# Reading the interface of a RamR minibinder

The starting design is a 71-residue helical minibinder that rests its second and third helices against the response regulator RamR from Streptomyces coelicolor.

Target sequence: MGEMVRIAVVHDEKLLRSALVQLLRSDDTLDVSSHCLDADGPELSAALPADVCVVDGECLTGPEDAGAGRLRARYGDRLVVLATAKRPGVLRRAFDGGALGLVDKNAPAHRLITAVHTVARGERFLDETLTVALLKGAEMPLTTRELGVLTLASQGAPIAEIAARLHLSRGTVRNYMATAVRKVGARNRVDAIRIVQSAGWT

Starting binder: SKKKKIERVLKVMKENTPDSAKRAREIEEVVKKNPTEKFYAKTLRVFDKFAESFPKKVKKQIFKVLKEPED

Predicted complex (target, then binder):
């Protein structure tokens, strides 16, 4: 009687969460439970242990990134992050954050099952198809301050609010904004925000 | 050099499968656009993690290249 690998599926969208659970349960050596990330509800604090967490990378890009912190606190690096080549910043964040598994959402189902077993052993799994996207994300040309300014601007914050939040002068914020626009090759700040958001950096 | 290591890993990938060869050419283009030692170092770190997903024979070849002295 071998022990089953316990999987926690975390996804904010119910239909996709159910589909992932059904896919993973096709392997009868996996014991699968599911949760929603959007609440400090009892499900994440519940005493339902899991060996590996499967989570969609887009669920981890919230404004404060608090969900990613909670998952790391609970599961450590035993995370399998689902991602797409179209969002290289999400891949970079998951890679730098130490998740052991990165799986292409467009991969066949067996790749996810293989990844879950690999990560359960503490080993790394990176889908070949995501490698180009990950490397593109590594060429983020912005400093932490420049990205922070664009991130707040993308949320609708005016210059004065950005300056207050970051403890900078308005002139300094304008300079960071101008530098960020130039570094991403944008025509203006609206274009820069679009470029950074489209790549998944914010 | 790190650049030469990258080129040798790409050569192994180009000889593996058509899909791996396609990915190797895409990576080659990204590396050409970013000719810095920092980017080369990052690329090699990605290759180290990525190599685990290859078949045993190819994985052994890639890790052999990654472990060689850079100069």
């Amino acid at each position: 009687m071998g022990e089953m690998v316990r999987i926690a599926v975390v996804h904010d969208e119910k239909l996709l969460r159910s589909a992932l659970v059904q896919l993973l349960r096709s392997d009868d050596t996996l014991d699968v439970s599911s949760h929603c990330l959007d609440a400090d509800g009892p499900e994440l604090s519940a005493a339902l242990p899991a060996d590996v967490c499967v989570v969609d990378g887009e669920c981890l890009t919230g404004p404060e990134d608090a969900g990613a912190g909670r998952l790391r606190a609970r599961y450590g690096d035993r995370l399998v992050v689902l991602a797409t080549a179209k969002r290289p910043g999400v891949l970079r964040r998951a890679f730098d954050g130490g998740a052991l598994g990165l799986v292409d959402k467009n991969a066949p189902a067996h790749r996810l099952i293989t990844a879950v077993h690999t990560v359960a052993r503490g080993e790394r799994f990176l889908d070949e198809t995501l490698t180009v996207a990950l490397l593109k994300g590594a060429e983020m040309p912005l400093t932490t301050r420049e990205l922070g300014v664009l991130t707040l601007a993308s949320q609708g914050a005016p210059i004065a609010e950005i300056a207050a939040r970051l403890h900078l002068s308005r002139g300094t914020v304008r300079n960071y904004m101008a530098t960020a626009v130039r570094k991403v090759g944008a025509r203006n700040r609206v274009d820069a925000i679009r470029i950074v958001q489209s790549a998944g950096w914010t | 050099s790190k650049k030469k290591k990258i080129e040798r890993v790409l050569k192994v990938m180009k000889e593996n499968t058509p899909d791996s060869a396609k990915r190797a050419r895409e990576i080659e283009e990204v590396v050409k656009k970013n000719p810095t030692e920092k980017f080369y170092a990052k690329t090699l770190r990605v290759f180290d993690k990525f190599a685990e997903s290859f078949p045993k024979k190819v994985k052994k070849q890639i890790f052999k290249v990654l472990k060689e002295p850079e100069d």

All structures and effects on binding here are computed, not measured. Residues numbered up to 71 below are the binder's, and all higher numbers are RamR's.

Binder helix 2 follows the target helix from Glu128 to Leu135. Helix 3 also covers Leu135 and reaches Phe95 and the loop from Arg124 to Leu126. Each round modifies the reference, meaning the best design so far, and is judged against it.

## Helix 3 and the target loop

Round 1 makes K49A/F50L/F54L. Lys49 lies against Phe95 and Arg124 and hydrogen-bonds to the Ala99 backbone, while Phe50 and the loop residue Phe54 touch Glu128. The set is predicted to be strongly advantageous and becomes the reference. Ala49 meets Phe95, Arg124 and Leu126, Leu50 stays on Glu128, and Leu54 grazes it. Smaller side chains may let the helix settle better, though the credit is shared.

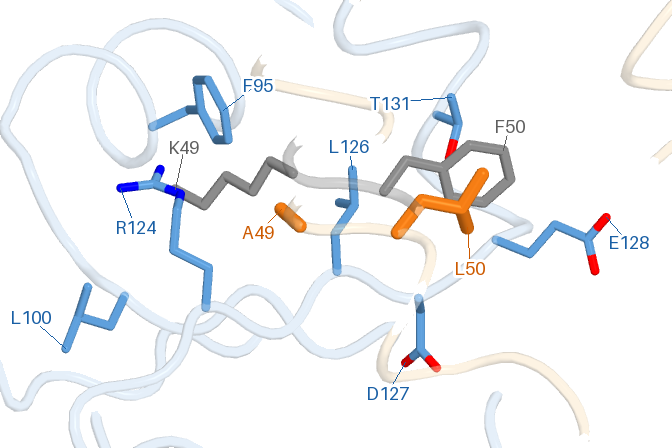
K49A and F50L near target Phe95, Arg124, Leu126 and Glu128, with old side chains gray, new ones orange and target residues blue. The close-ups each come from a single predicted structure, whose polar contacts are dashed; a bond that most other predictions lack is treated as absent in the text.

## Helix 2 and the adjoining loop

Round 2 tries S20H/V30W. Ser20 hydrogen-bonds to Glu128, and Val30 rests on Leu135 and Lys136. The pair is predicted to be severely damaging. His20 keeps the bond and Trp30 adds one to Glu139, but binder Lys42 loses its salt bridge to Asp96. The bulky indole may shift the binder.

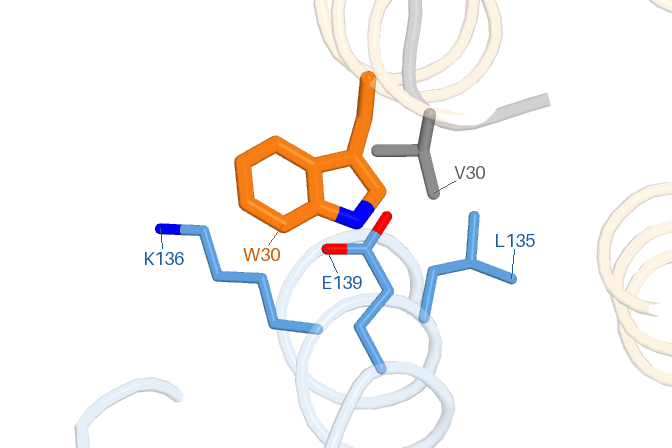
V30W beside target Leu135, Lys136 and Glu139.

In round 3, N34K replaces a loop asparagine that hydrogen-bonds to Glu139. It is predicted to be tolerated, and the reference stands. Lys34 forms a salt bridge there, probably an even trade at a site open to water.

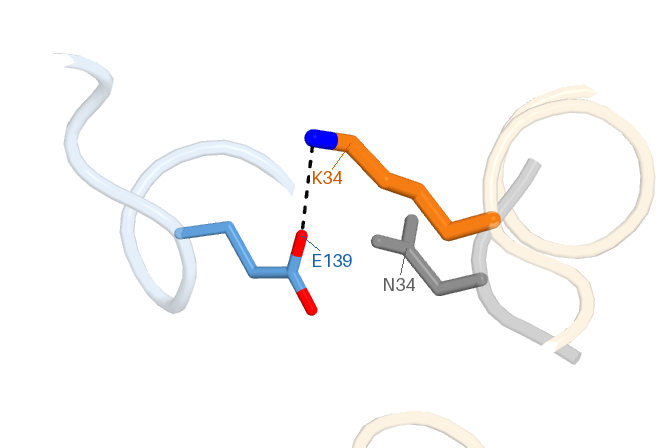
N34K beside target Glu139.

## The face over Leu126 and Glu128

Round 4 combines K33H/A49Q. Lys33 in helix 2 has no lasting target contact, and Ala49 touches Phe95, Arg124 and Leu126. The predicted effect is neutral, so neither is kept. His33 stays unengaged, while Gln49 adds hydrogen bonds to the backbone of Ala99, Leu100 and Phe125. These may only repay the cost of stripping water from the amide.

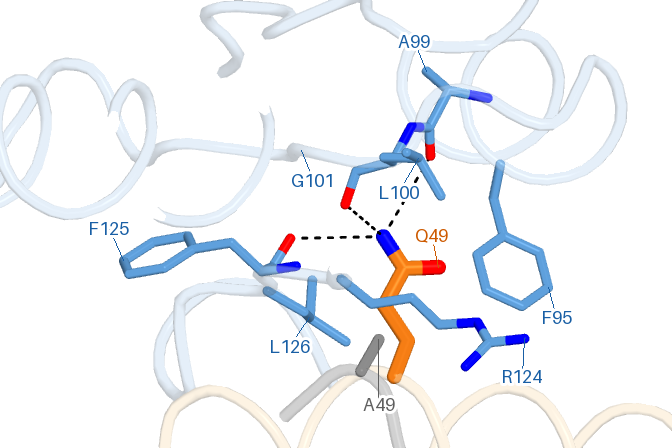
A49Q among target Phe95, Ala99, Leu100 and Phe125.

Round 5 puts T43Y/L50Y on helix 3, where Thr43 contacts Leu135 and Leu50 contacts Glu128. This is predicted to be highly damaging. Tyr43 reaches Ala138 and Tyr50 hydrogen-bonds to Glu128, but Ser20, Arg23 and Glu26 lose earlier contacts. The rings plausibly push helix 2 out of place.

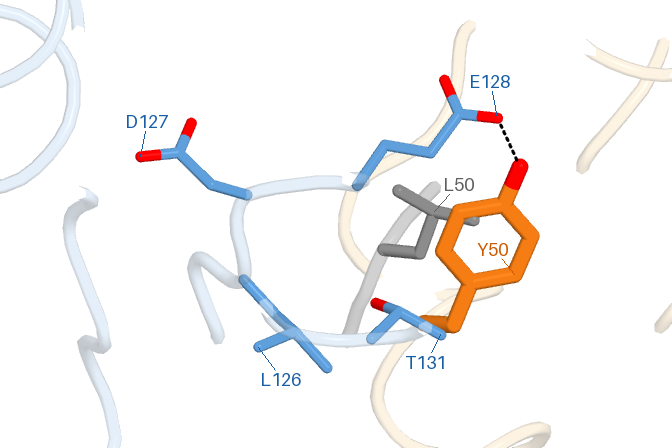
L50Y near target Leu126, Glu128 and Thr131.

S20K/R23Y/L54E follows in round 6. Ser20 bonds to Glu128, Arg23 lies on Glu128 and Thr129, and Leu54 brushes Glu128. The prediction is that the trio is strongly damaging. Lys20 gains a salt bridge to Glu128 and Tyr23 keeps the arginine's partners, but Glu54 brings a negative charge close to that same glutamate. Repulsion may contribute, as may the loss of the Lys42 bridge to Asp96.

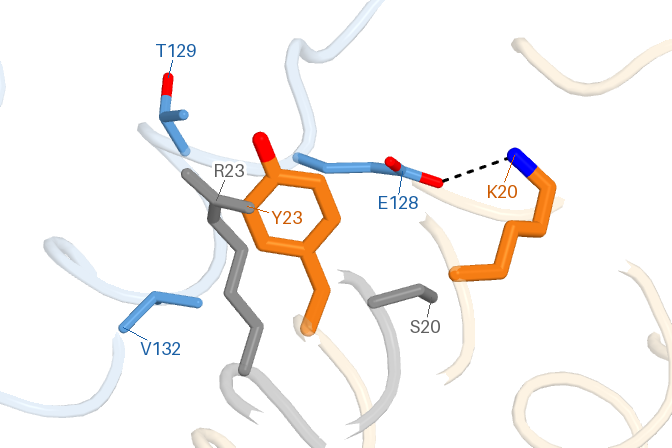
R23Y and S20K near target Glu128, Thr129 and Val132.

## The patch around Phe95 and Leu134

Round 7 makes the single substitution K42F, removing a helix 3 lysine that pairs with Asp96 and touches Ala138. It is predicted to be advantageous and enters the reference. Phe42 nestles among Arg92, Phe95, Leu134, Leu135 and Ala138. Covering this largely nonpolar patch appears to be worth more than the salt bridge.

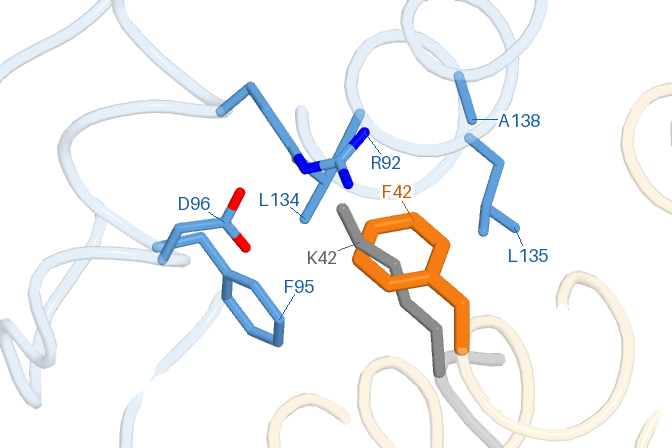
K42F among target Arg92, Phe95, Asp96, Leu134, Leu135 and Ala138.

Round 8 tests S20Q/V46Y/L50Q. Ser20 bonds to Glu128, Val46 sits on Phe95, Leu134 and Leu135, and Leu50 meets Glu128 and Thr131. Together they are predicted to be very damaging. Gln20 and Gln50 hydrogen-bond to Glu128, Gln50 also to the Leu126 backbone, and Tyr46 to Thr131 while leaving Phe95. Burying polar groups in place of aliphatic ones probably costs more than those bonds return.

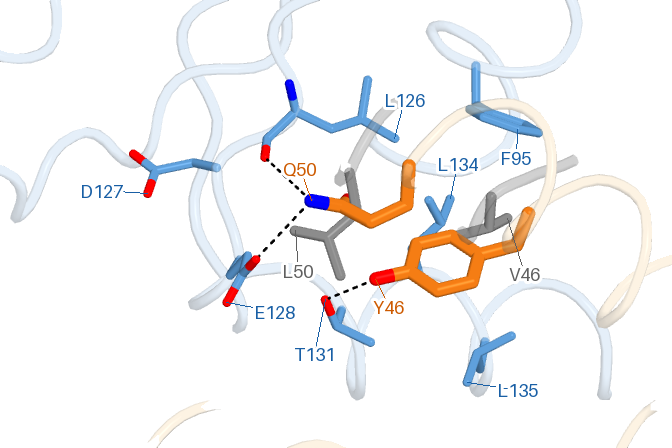
V46Y and L50Q near target Phe95, Leu126, Glu128 and Thr131.

## The Arg124 loop and its surroundings

Round 9 introduces R23L/E52N. Arg23 stretches over Glu128, Thr129 and Val132, while Glu52 in helix 3 touches Arg124 and lies near Glu123. This pair is predicted to be advantageous and is carried forward. Leu23 touches only Glu128. Asn52 contacts Thr118 and bonds to the Arg124 backbone, and the main chains of Ala49 and Leu126 now share a hydrogen bond. Relief of repulsion from Glu123 is a reasonable explanation, although neither substitution is tested alone.

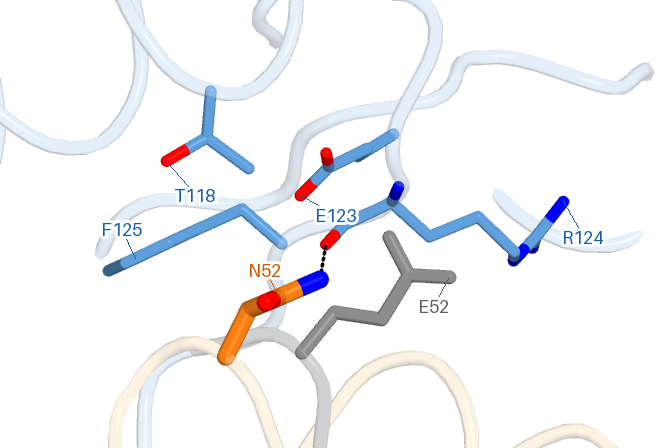
E52N near target Thr118, Glu123, Arg124 and Phe125.

Round 10 makes K33Q/A49W. Lys33 skims Glu139, and Ala49 sits against Arg124 and Leu126. The change is predicted to be damaging, with some doubt, and is dropped. Gln33 finds no stable partner, while Trp49 adds Phe95, Ala99 and Leu100 and binder Asn52 leaves Thr118. The indole may be too large to fit without disturbing its neighbors.

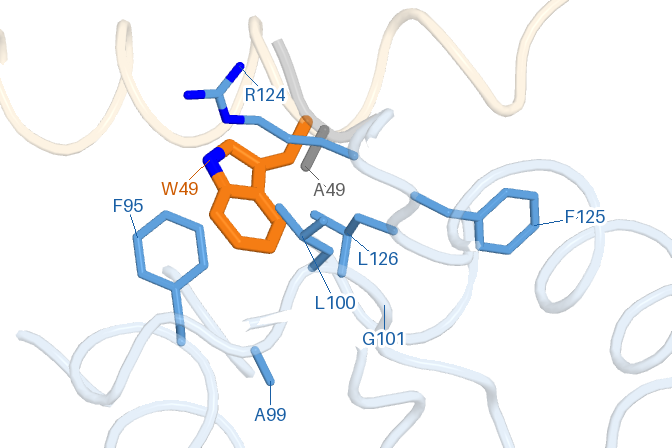
A49W among target Phe95, Ala99, Leu100, Arg124 and Leu126.

## The two ends of helix 3

In round 11 the substitutions are F42E/S53Y/L54K. Phe42 covers the Phe95 patch, Ser53 touches Phe125 and bonds to Arg111 and the Leu126 backbone, and Leu54 rests on Glu128. The combination is predicted to be damaging. Glu42 pairs with Arg92 but sits near Asp96, Tyr53 loses the serine's bonds, and Lys54 pairs with Glu128. The new salt bridges apparently cannot replace the lost packing and hydrogen bonds.

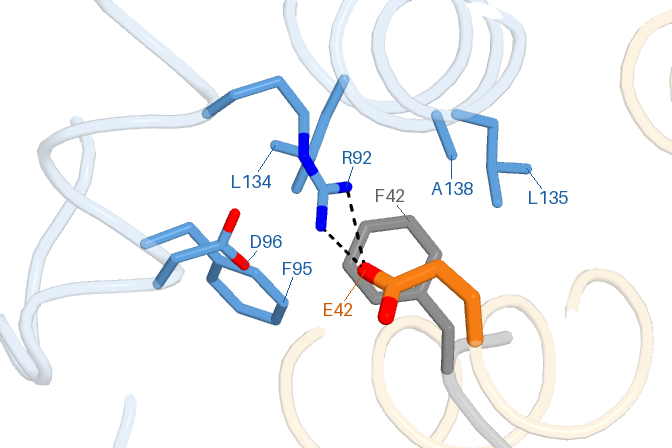
F42E near target Arg92, Phe95, Asp96 and Leu134.

Round 12 applies F39L to a ring lying on Leu135 and Ala138. Leucine is predicted to be tolerated, leaving the reference unchanged. Leu39 makes only glancing contact with those residues and Glu139, which suggests that the ring contributes little.

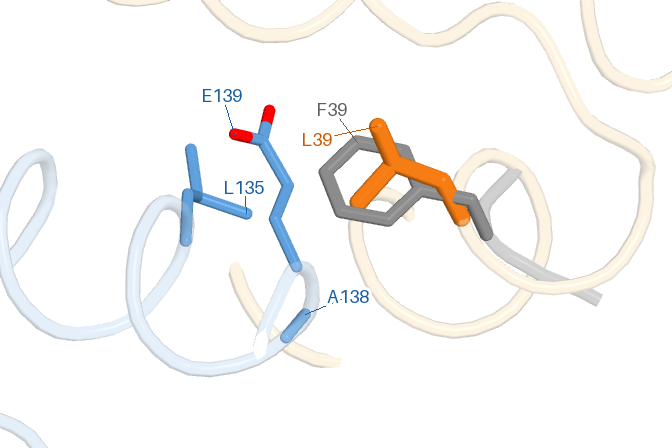
F39L beside target Leu135, Ala138 and Glu139.

Round 13 tries D48S/L54F/V58M. Asp48 hardly reaches Arg124, Leu54 touches Glu128, and Val58 in helix 4 has no consistent partner. The set is predicted to be neutral and is not adopted. Each new residue behaves much like the old one, as expected at the margins of an interface.

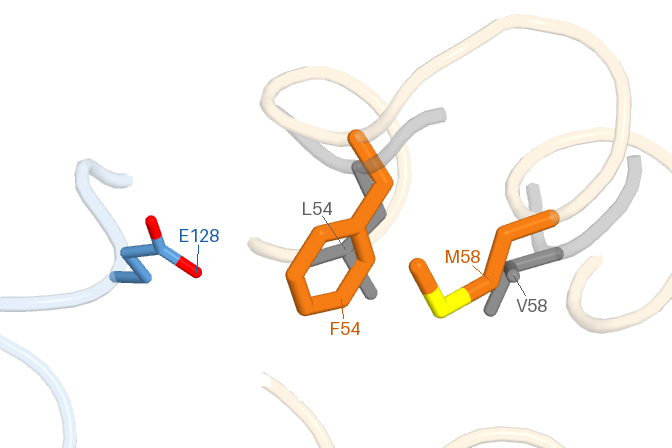
L54F and V58M with target Glu128.

Round 14 pairs N52V/L54E, altering the asparagine that engages Thr118 and the Arg124 backbone, and the leucine on Glu128. A damaging effect is predicted. Val52 merely brushes Glu128, and Glu54 holds no regular contact. Valine's side chain cannot make the hydrogen bond, and Glu128 may repel Glu54, so either could be responsible.

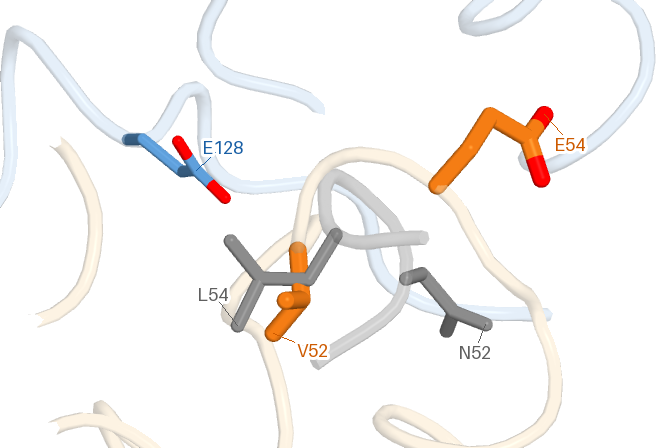
N52V and L54E near target Glu128, with the old binder overlaid on the new pose.

Round 15 makes L54F alone, again replacing the leucine on Glu128. It is predicted to be tolerated without gain, so leucine stays. Phe54 touches the same glutamate. This suggests that round 1 owed more to positions 49 and 50, although the surrounding sequence has since changed.

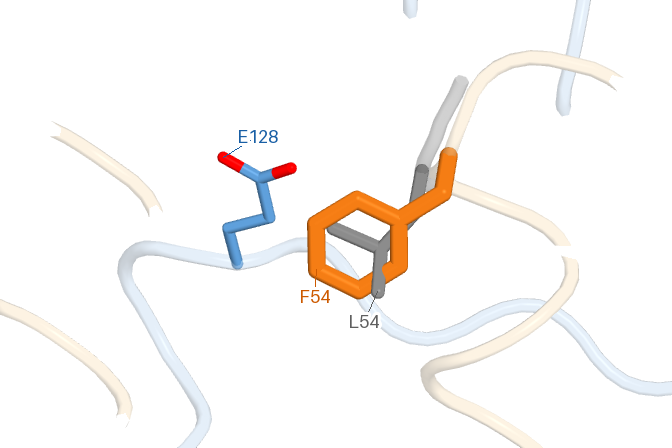
L54F beside target Glu128.

Round 16 combines I27M/L50R/S53Y. Ile27 in helix 2 lies on Thr131 and Leu135, Leu50 on Glu128, and Ser53 engages Arg111, Phe125 and Leu126. The result is predicted to be severely damaging. Met27 keeps the same partners, Arg50 bonds to the Leu126 backbone and Tyr53 to Arg111, but positions 49 and 53 lose their bonds to Leu126. The larger side chains likely lever helix 3 off the loop.

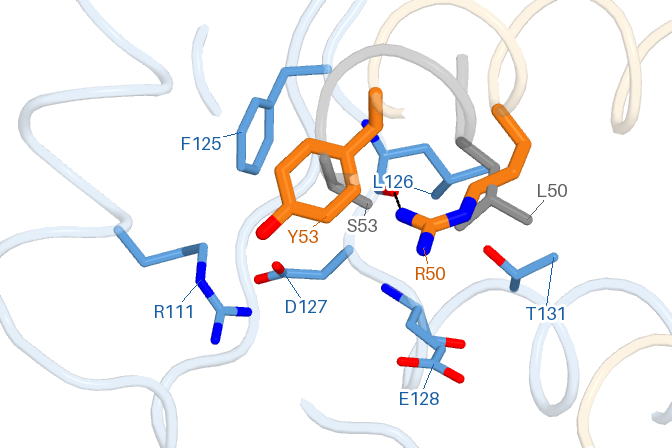
S53Y and L50R near target Arg111, Phe125, Leu126 and Glu128.

## The whole interface

The best design is the reference from round 9, carrying R23L/K42F/K49A/F50L/E52N/F54L. It is predicted to be far better than the start, and its interface is modelled with confidence.

Final binder: SKKKKIERVLKVMKENTPDSAKLAREIEEVVKKNPTEKFYAFTLRVFDALANSLPKKVKKQIFKVLKEPED

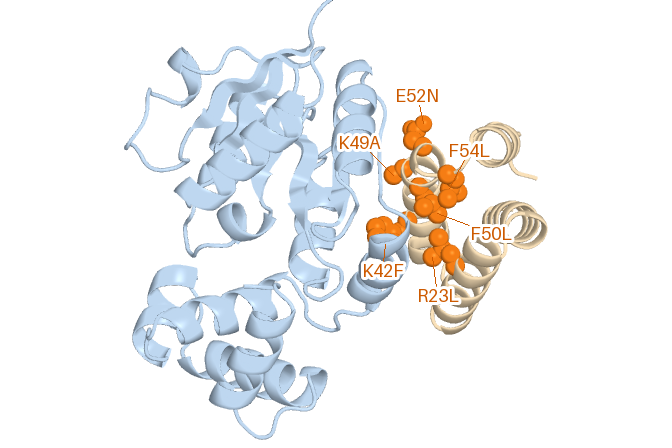
The final complex, with the target pale blue, the binder pale orange and side chains that differ from the start as orange spheres.

The predictions favor nonpolar cover for RamR's Phe95, Leu134 and Leu135. Binder Phe42 has the clearest evidence, with Val46, Ile27 and Val30 completing that surface. Along the target loop, they favor compact residues that hydrogen-bond to its backbone: Ala49 through its main chain, and Asn52 and Ser53 through their side chains. Glutamine is also tolerated at 49. Leucine suits positions 23 and 50 beside Glu128, while positions 39 and 54 accept leucine or phenylalanine.

The predictions disfavor acidic residues near Glu123 or Glu128, large aromatics at 30, 43, 46, 53 and probably 49, and polar or charged replacements for Leu50. These warnings all come from combined substitutions, so individual blame is uncertain. Across the series, an added hydrogen bond or salt bridge brings no predicted benefit when it unsettles the fit of the two helices.